The starting design was a 68-residue minibinder directed at an OTU domain-containing protein from Neoptera. It rested the face of a β-sheet against one target helix, while its own helix lay beside a target strand and neighbouring loops.

Target sequence: MTIDFLNVNGEMVSHIVVPITGDGACLFNSLSYLMYGTEQMAREIRKVIVSHVTKNWTEFSIMSHDNNGDNYMSSAEYFADMSQLYTYGGLCELVAAGQLFHYVFEVYHNYQLYERFGIEGYPVLRMRFTQNLSRGHFDVYLPNESEILIPQIDSWLLYSHCCEISTHPNSAMVLDCA

Starting sequence: MEYRATREGKKETVYMSRDEETGKVTFIARNDDDGSERSSSFRFSSSVSLLSLLRFWASLPNYEVEEV

Here is the predicted structure of the unmutated complex.
């Protein structure tokens, strides 16, 4: 079990690292894990994101990047390429995710907040972005058991099986994992 | 307030700015040879700086970033 300490608004907060499959689709695999507790929804999430970008192409075109780092020439080219199972997703797809899904996605690099996507006020889901800044890898951050404050069903169920022995008075939300 | 990004071997300069009142982020890609432009914009409500957004954008296509 790997633990990273993130600088969350000036405080070093422990997080569990969930390694994500490094198959070119790591952004979508990470989003799937964050929202559904499994990488298996990655293809569906990709389809929803690609559709959104395509429908709003004038908004997204300059943010889009193909494998060579160039913008796609048209929404049709974007659709054809980004719909492929292992095409790398990055900034463009994260902006779209923040508009589509009612979460704030925070991306951390070297333990610092690198960028945030979404509308302030929604629940926060955190990702690790590592090396290859031009084509980096995304993994998932989960709150450490003792610091779970958000009642997510999938996260709650996962942590309740691991956390049931906590006896701290101020950690009642963990103990009640029921 | 305003930033630009360039990449070795590409005859295109990308400018980024944010309208402070609306939060709208604008990208303008200018062809270095003829000055023609294309643009995209979106609303971005993050509290993180425009520079961090530009650097995230620029890291993927290997652009160099500087303040204008």
């Amino acid at each position: 079990m790997t633990i990273d300490f993130l600088n969350v608004n000036g405080e070093m907060v422990s997080h569990i690292v969930v390694p994500i499959t490094g198959d070119g689709a790591c952004l979508f695999n990470s989003l799937s894990y964050l929202m559904y507790g499994t990488e298996q929804m990655a293809r569906e999430i990709r389809k929803v994101i690609v559709s959104h970008v395509t429908k709003n192409w004038t908004e997204f075109s300059i943010m889009s990047h193909d494998n060579n780092g160039d913008n796609y020439m048209s929404s049709a080219e974007y659709f054809a390429d980004m719909s492929q199972l292992y095409t790398y997703g990055g900034l463009c797809e994260l902006v779209a995710a923040g508009q589509l899904f009612h979460y704030v996605f925070e991306v951390y690099h070297n333990y610092q907040l690198y960028e945030r996507f979404g509308i302030e006020g929604y629940p926060v889901l955190r990702m690790r972005f590592t090396q290859n800044l031009s084509r980096g890898h995304f993994d998932v951050y989960l709150p450490n058991e003792s610091e779970i404050l958000i009642p997510q069903i999938d996260s709650w169920l996962l942590y309740s099986h691991c956390c049931e022995i906590s006896t701290h008075p101020n950690s009642a939300m963990v103990l009640d994992c029921a | 307030m305003e930033y630009r990004a360039t990449r070795e071997g590409k005859k295109e300069t990308v400018y980024m700015s944010r309208d402070e009142e609306t939060g709208k982020v604008t990208f303008i890609a200018r062809n270095d040879d003829d000055g023609s432009e294309r643009s995209s914009s979106f609303r971005f409500s993050s509290s993180v700086s425009l520079l961090s957004l530009l650097r995230f954008w620029a890291s993927l296509p290997n652009y160099e970033v500087e303040e204008v």

On the binder's sheet, Phe27, Ala29 and Phe42 covered a hydrophobic patch formed by target Ile62, Met63 and Val95. From its helix, Leu53, Phe56 and Trp57 converged on target Leu91. All structures and outcomes described here were computed, and none was checked by experiment. Each variant was made from, and compared with, the best design so far, termed the incumbent.

## Variant 1: L60R

Binder Leu60, in the loop after the helix, only grazed target His65, Ser134 and Arg135. L60R was superior by the score and was carried forward. The arginine packed against target His65 and hydrogen-bonded to the backbone of Asp66, suggesting that its length and polar tip suited this loop.

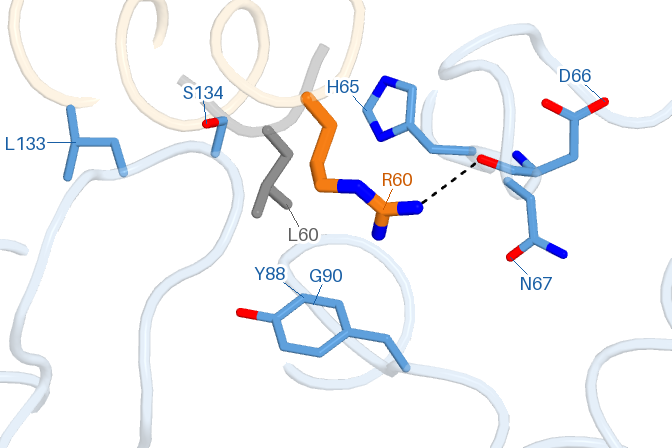
L60R beside target His65, Asp66 and Ser134, with the old side chain gray, the new one orange and target residues blue. Dashes in these pictures mark polar contacts in a single prediction; the text follows the consensus of the predictions, so the two can differ.

## Variant 2: K10I

K10I replaced a binder loop lysine that formed a salt bridge with target Asp70. The edit was predicted to be deleterious. Isoleucine scarcely reached the aspartate, and the lost charge pairing probably explained the cost.

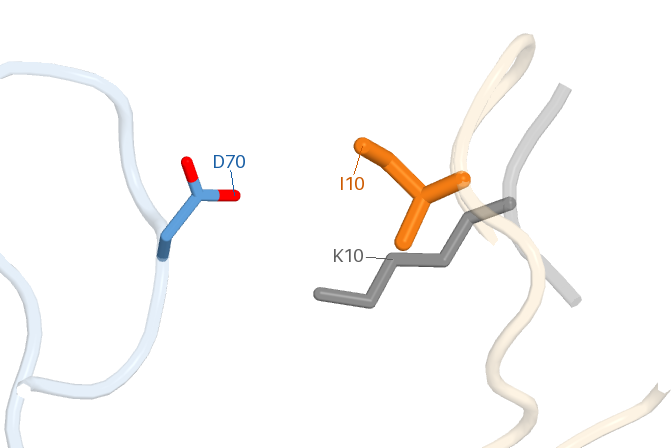
K10I beside target Asp70.

## Variant 3: S52K/S59E

In the binder's helix, Ser52 packed against target Tyr114 and made a backbone hydrogen bond to it, while Ser59 touched target Leu133 and bonded to its backbone. S52K/S59E was inferior by the score. Lys52 bonded to the target's Leu113 backbone instead, and Glu59 touched Leu133 and Ser134 without a hydrogen bond. Either edit could have been responsible.

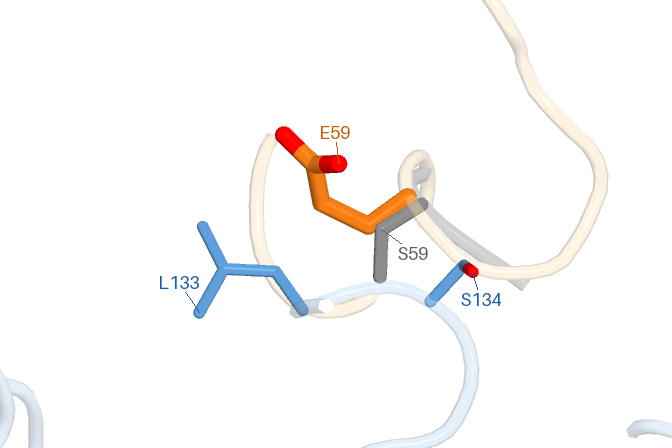
S59E with target Leu133 and Ser134.

## Variant 4: R7K

Arg7, on the binder's first strand, also formed a salt bridge with target Asp70. R7K was predicted to be beneficial and joined L60R in the incumbent. Lys7 held no stable contact, although binder Arg60 gained a hydrogen bond to the target's Ser134 backbone. The contacts did not clearly explain the improvement.

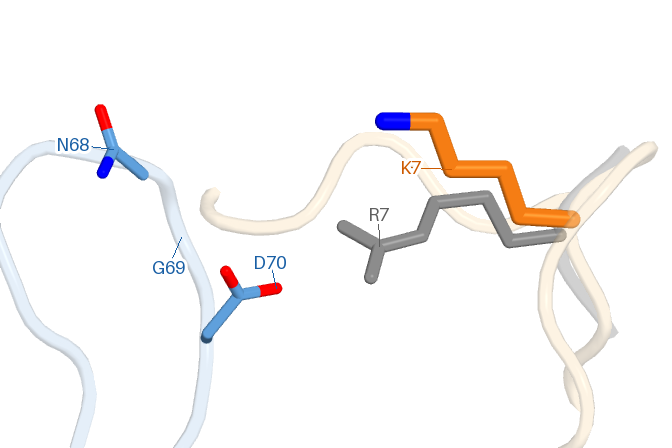
R7K near target Asn68, Gly69 and Asp70.

## Variant 5: W57Y

Trp57, in the binder's helix, hydrogen-bonded to the backbone of target Ile62 and packed against Met63, His65 and Leu91. By the score, W57Y was inferior. Tyrosine retained only His65, and binder Ser40, Ser59 and Arg60 each lost a hydrogen bond. In this background, the losses apparently outweighed new contacts from Lys7 to target Asn68 and Asp70.

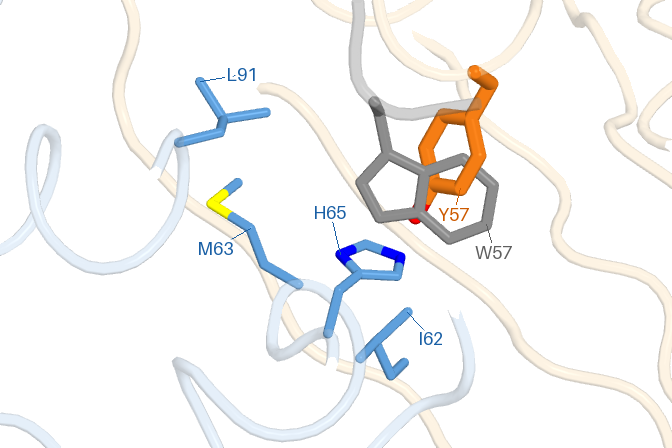
W57Y among target Ile62, Met63, His65 and Leu91.

## Variant 6: F42Q

Phe42, on the binder's fourth strand, lay against target Glu59, Phe60, Met63 and Val95. F42Q was predicted to be strongly deleterious. Glutamine kept only Met63 and Val95, and binder Phe44 left target Phe117. A polar amide was probably a poor substitute for a ring on this largely hydrophobic surface.

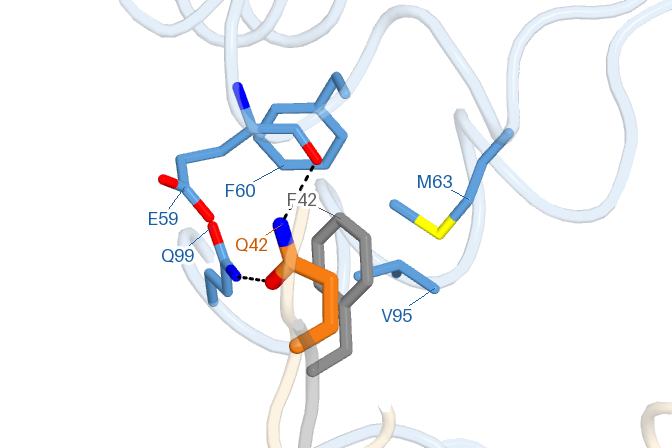
F42Q with target Glu59, Phe60, Met63 and Val95.

## Variant 7: R38Y/P61T

Binder Arg38, on the fourth strand, packed against target Ile62 and hydrogen-bonded to Asn71; binder Pro61, in a loop, touched target His65 and Gly69. R38Y/P61T proved far inferior by the score. The variant could not be placed reliably on the target, and the two effects could not be separated.

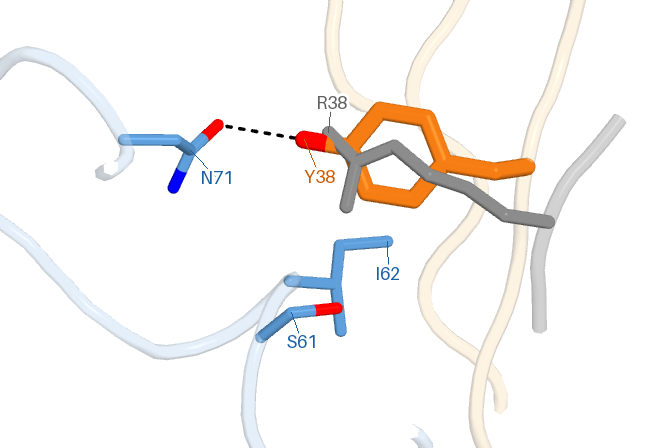
R38Y near target Ser61, Ile62 and Asn71.

## Variant 8: A29G

A29G removed a methyl group on the binder's third strand that rested on target Ile62. The prediction was deleterious. Glycine hardly touched Ile62, although binder Val14 now did. Lost packing and a more flexible strand were both plausible causes.

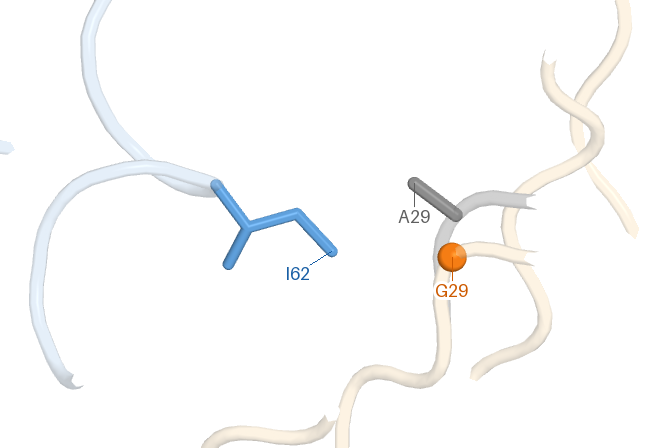
A29G beside target Ile62.

## Variant 9: S59F

Binder Ser59 lay against target Leu133 and Ser134, hydrogen-bonding to the backbone of the former. S59F was markedly inferior by the score. No dependable binding arrangement emerged, perhaps because a bulky ring without a hydroxyl could not fit against this loop.

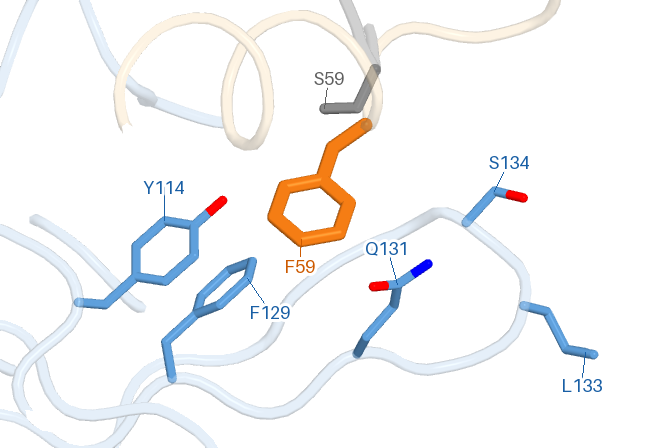
S59F near target Phe129, Leu133 and Ser134.

## Variant 10: S45Q/R60I

Binder loop residue Ser45 skirted target Glu115, Arg116 and Gly118. Binder Arg60 packed against target His65, Tyr88 and Ser134 and bonded to the Asp66 and Ser134 backbones, close to the like charge of Arg135. Together, S45Q/R60I were predicted to be strongly deleterious. Gln45 remained peripheral, Ile60 moved to target Gly90 and Phe129, and binder Ser52 and Ser59 lost hydrogen bonds. The helix may have shifted, but neither edit was tested alone.

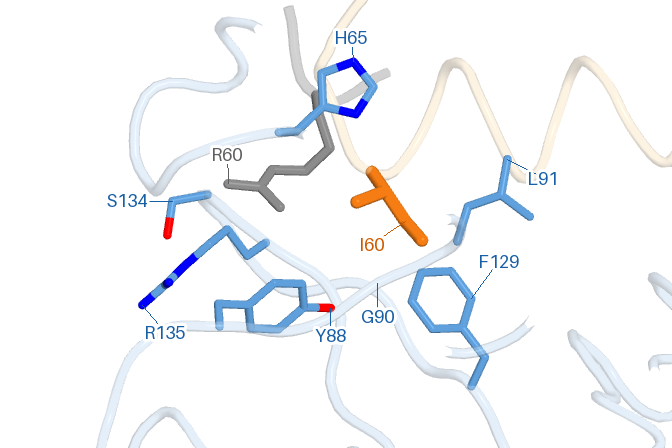
R60I with target His65, Gly90, Phe129 and Ser134.

## Variant 11: W57Y/R60L

W57Y/R60L replaced the binder's tryptophan, which contacted target Ile62, Met63, His65 and Leu91, and returned the arginine bonded to target Asp66 and Ser134 to leucine. The pair was far superior by the score and became the incumbent, retaining R7K.

Both new residues packed against target His65. Binder Lys7 bonded to the target's Asn68 backbone and took over the Asp70 salt bridge from Lys10, while Ser52 gained a hydrogen bond to target Glu115. Since W57Y had been deleterious alongside Arg60, the two positions appeared coupled, possibly through their shared contact with His65.

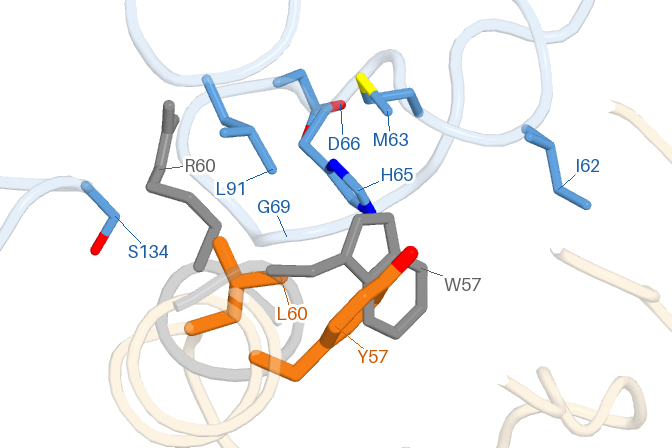
W57Y/R60L around target Met63, His65, Asp66 and Leu91.

## Variant 12: S40R

Ser40, on the binder's fourth strand, hydrogen-bonded to the backbones of target Thr58 and Glu59. A strongly deleterious effect was predicted for S40R. Arginine found no lasting partner despite the nearby glutamate, and binder Phe42 and Phe44 both left target Val95. The long side chain probably prevented the sheet from approaching closely.

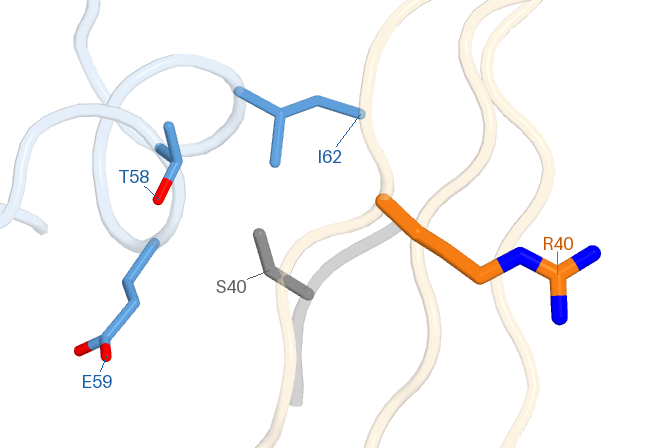
S40R near target Thr58, Glu59 and Ile62.

## Variant 13: R55E

R55E reversed the charge of a binder helix residue that hydrogen-bonded to target His109 and packed against Tyr114. It was predicted to be neutral, and the incumbent stood. Glutamate only brushed those residues, implying that the arginine's contacts contributed little.

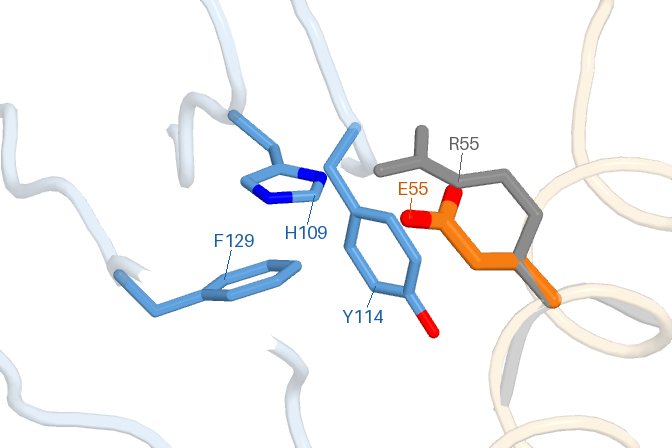
R55E with target His109, Tyr114 and Phe129.

## Variant 14: R38E/L60F

Binder Arg38 now bonded to target Ser61 and Asn71 while covering Ile62, and binder Leu60 touched target His65. By the score, R38E/L60F was greatly inferior. Glu38 lost both bonds and most contact with Ile62, while Phe60 spread across target His65, Gly69 and Arg135. Binder Ser52 also lost its hydrogen bonds. Losing Arg38 was a plausible cause, but the added bulk at position 60 could not be excluded.

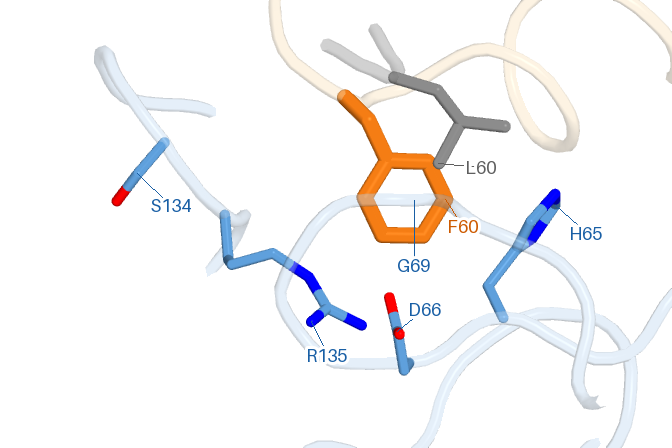
L60F with target His65, Gly69 and Arg135.

## Variant 15: F56V

From the binder's helix, Phe56 reached target His65, Leu91 and Leu133. F56V was predicted to be highly deleterious. Valine contacted only Leu91, and was probably too short to fill the space; its β-branching may also have disfavored the helix.

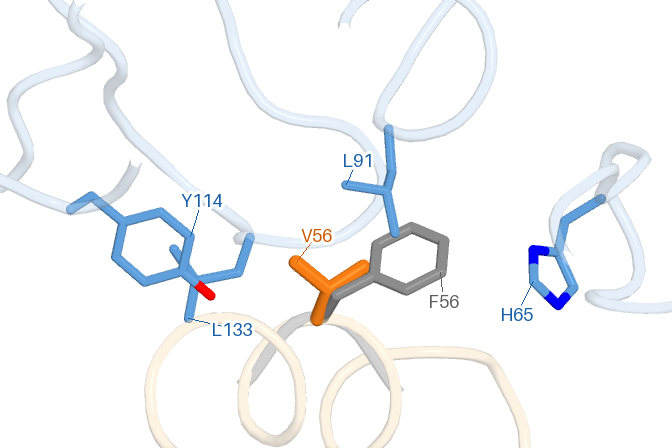
F56V among target His65, Leu91 and Leu133.

## Variant 16: P61E

The binder's loop residue Pro61 now rested on target Asn68. The score placed P61E far below the incumbent. No reliable complex was obtained, so any explanation was tentative: glutamate may have loosened the loop or brought negative charge too near target Asp66 and Asp70.

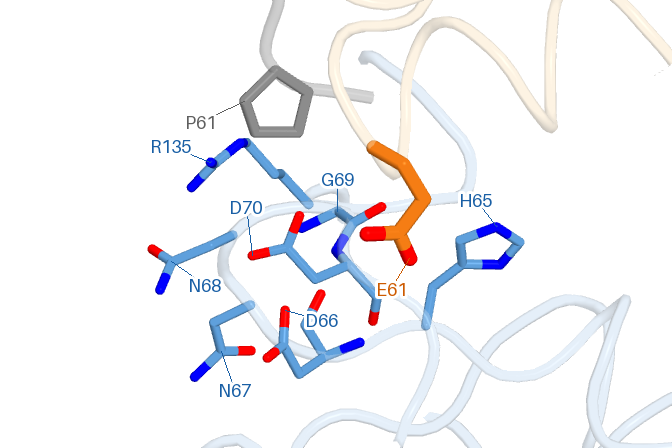
P61E, superimposed on the earlier design's pose, near target Asp66, Asn68 and Asp70.

## Variant 17: I28Y

Ile28, on the binder's third strand, made only marginal contact with target Ile62. I28Y was far inferior by the score. Tyrosine was equally marginal, while binder Arg55 and Pro61 lost contacts with target His109 and Asn68, respectively. The local contacts did not explain so large a penalty, which may have arisen within the binder's own fold.

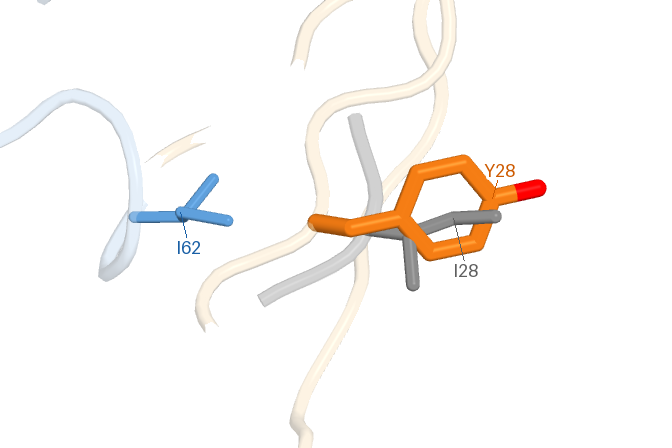
I28Y near target Ile62.

## Variant 18: R55Q

R55Q put an uncharged amide in place of the binder arginine that contacted target His109 and Tyr114. The predicted effect was neutral, and the edit was not retained. Glutamine packed against target Leu133 instead, again suggesting a tolerant position.

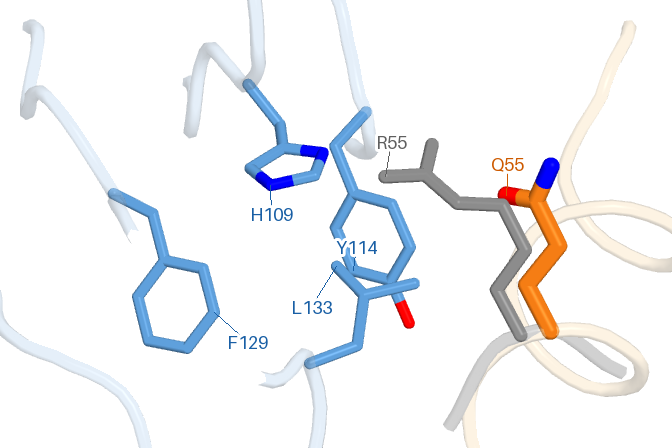
R55Q with target His109, Tyr114 and Leu133.

## The final design and the target's preferences

The best design overall was variant 11, which differed from the start only by R7K/W57Y. It was far superior to the starting design by the score, and its interface was predicted with confidence.

Final sequence: MEYRATKEGKKETVYMSRDEETGKVTFIARNDDDGSERSSSFRFSSSVSLLSLLRFYASLPNYEVEEV

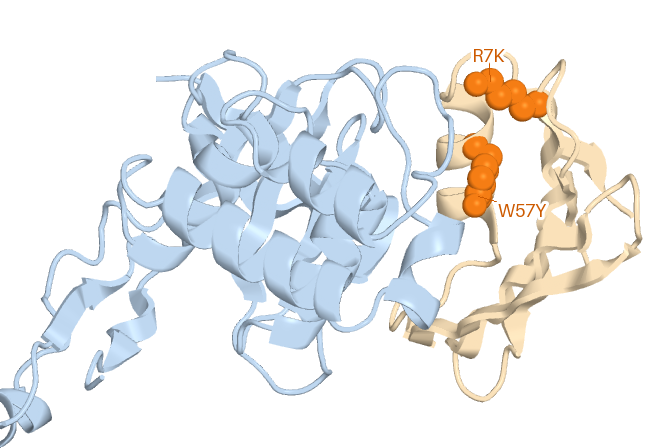
The final complex, with the target pale blue, the binder pale orange and the side chains changed by R7K/W57Y as orange spheres.

The predictions favored large hydrophobic rings at two binder positions: Phe42 over target Met63 and Val95, and Phe56 between target His65, Leu91 and Leu133. Close approaches suited small side chains, with Ala29 on target Ile62, Ser40 at the Thr58 and Glu59 backbones, and Ser59 at the loop around Leu133. At target His65, the preferred combination was binder Tyr57 with Leu60, two positions best chosen together. Near target Asp70, the predictions favored a lysine, with the final salt bridge supplied by binder Lys7.

They also favored keeping binder Ile28 and Pro61 and, less certainly, Arg38, whereas position 55 tolerated positive, negative and uncharged polar residues. The changes they argued against were bulk at binder positions 40 and 59, smaller or polar replacements for Phe42 and Phe56, glycine at 29 and glutamate at 61.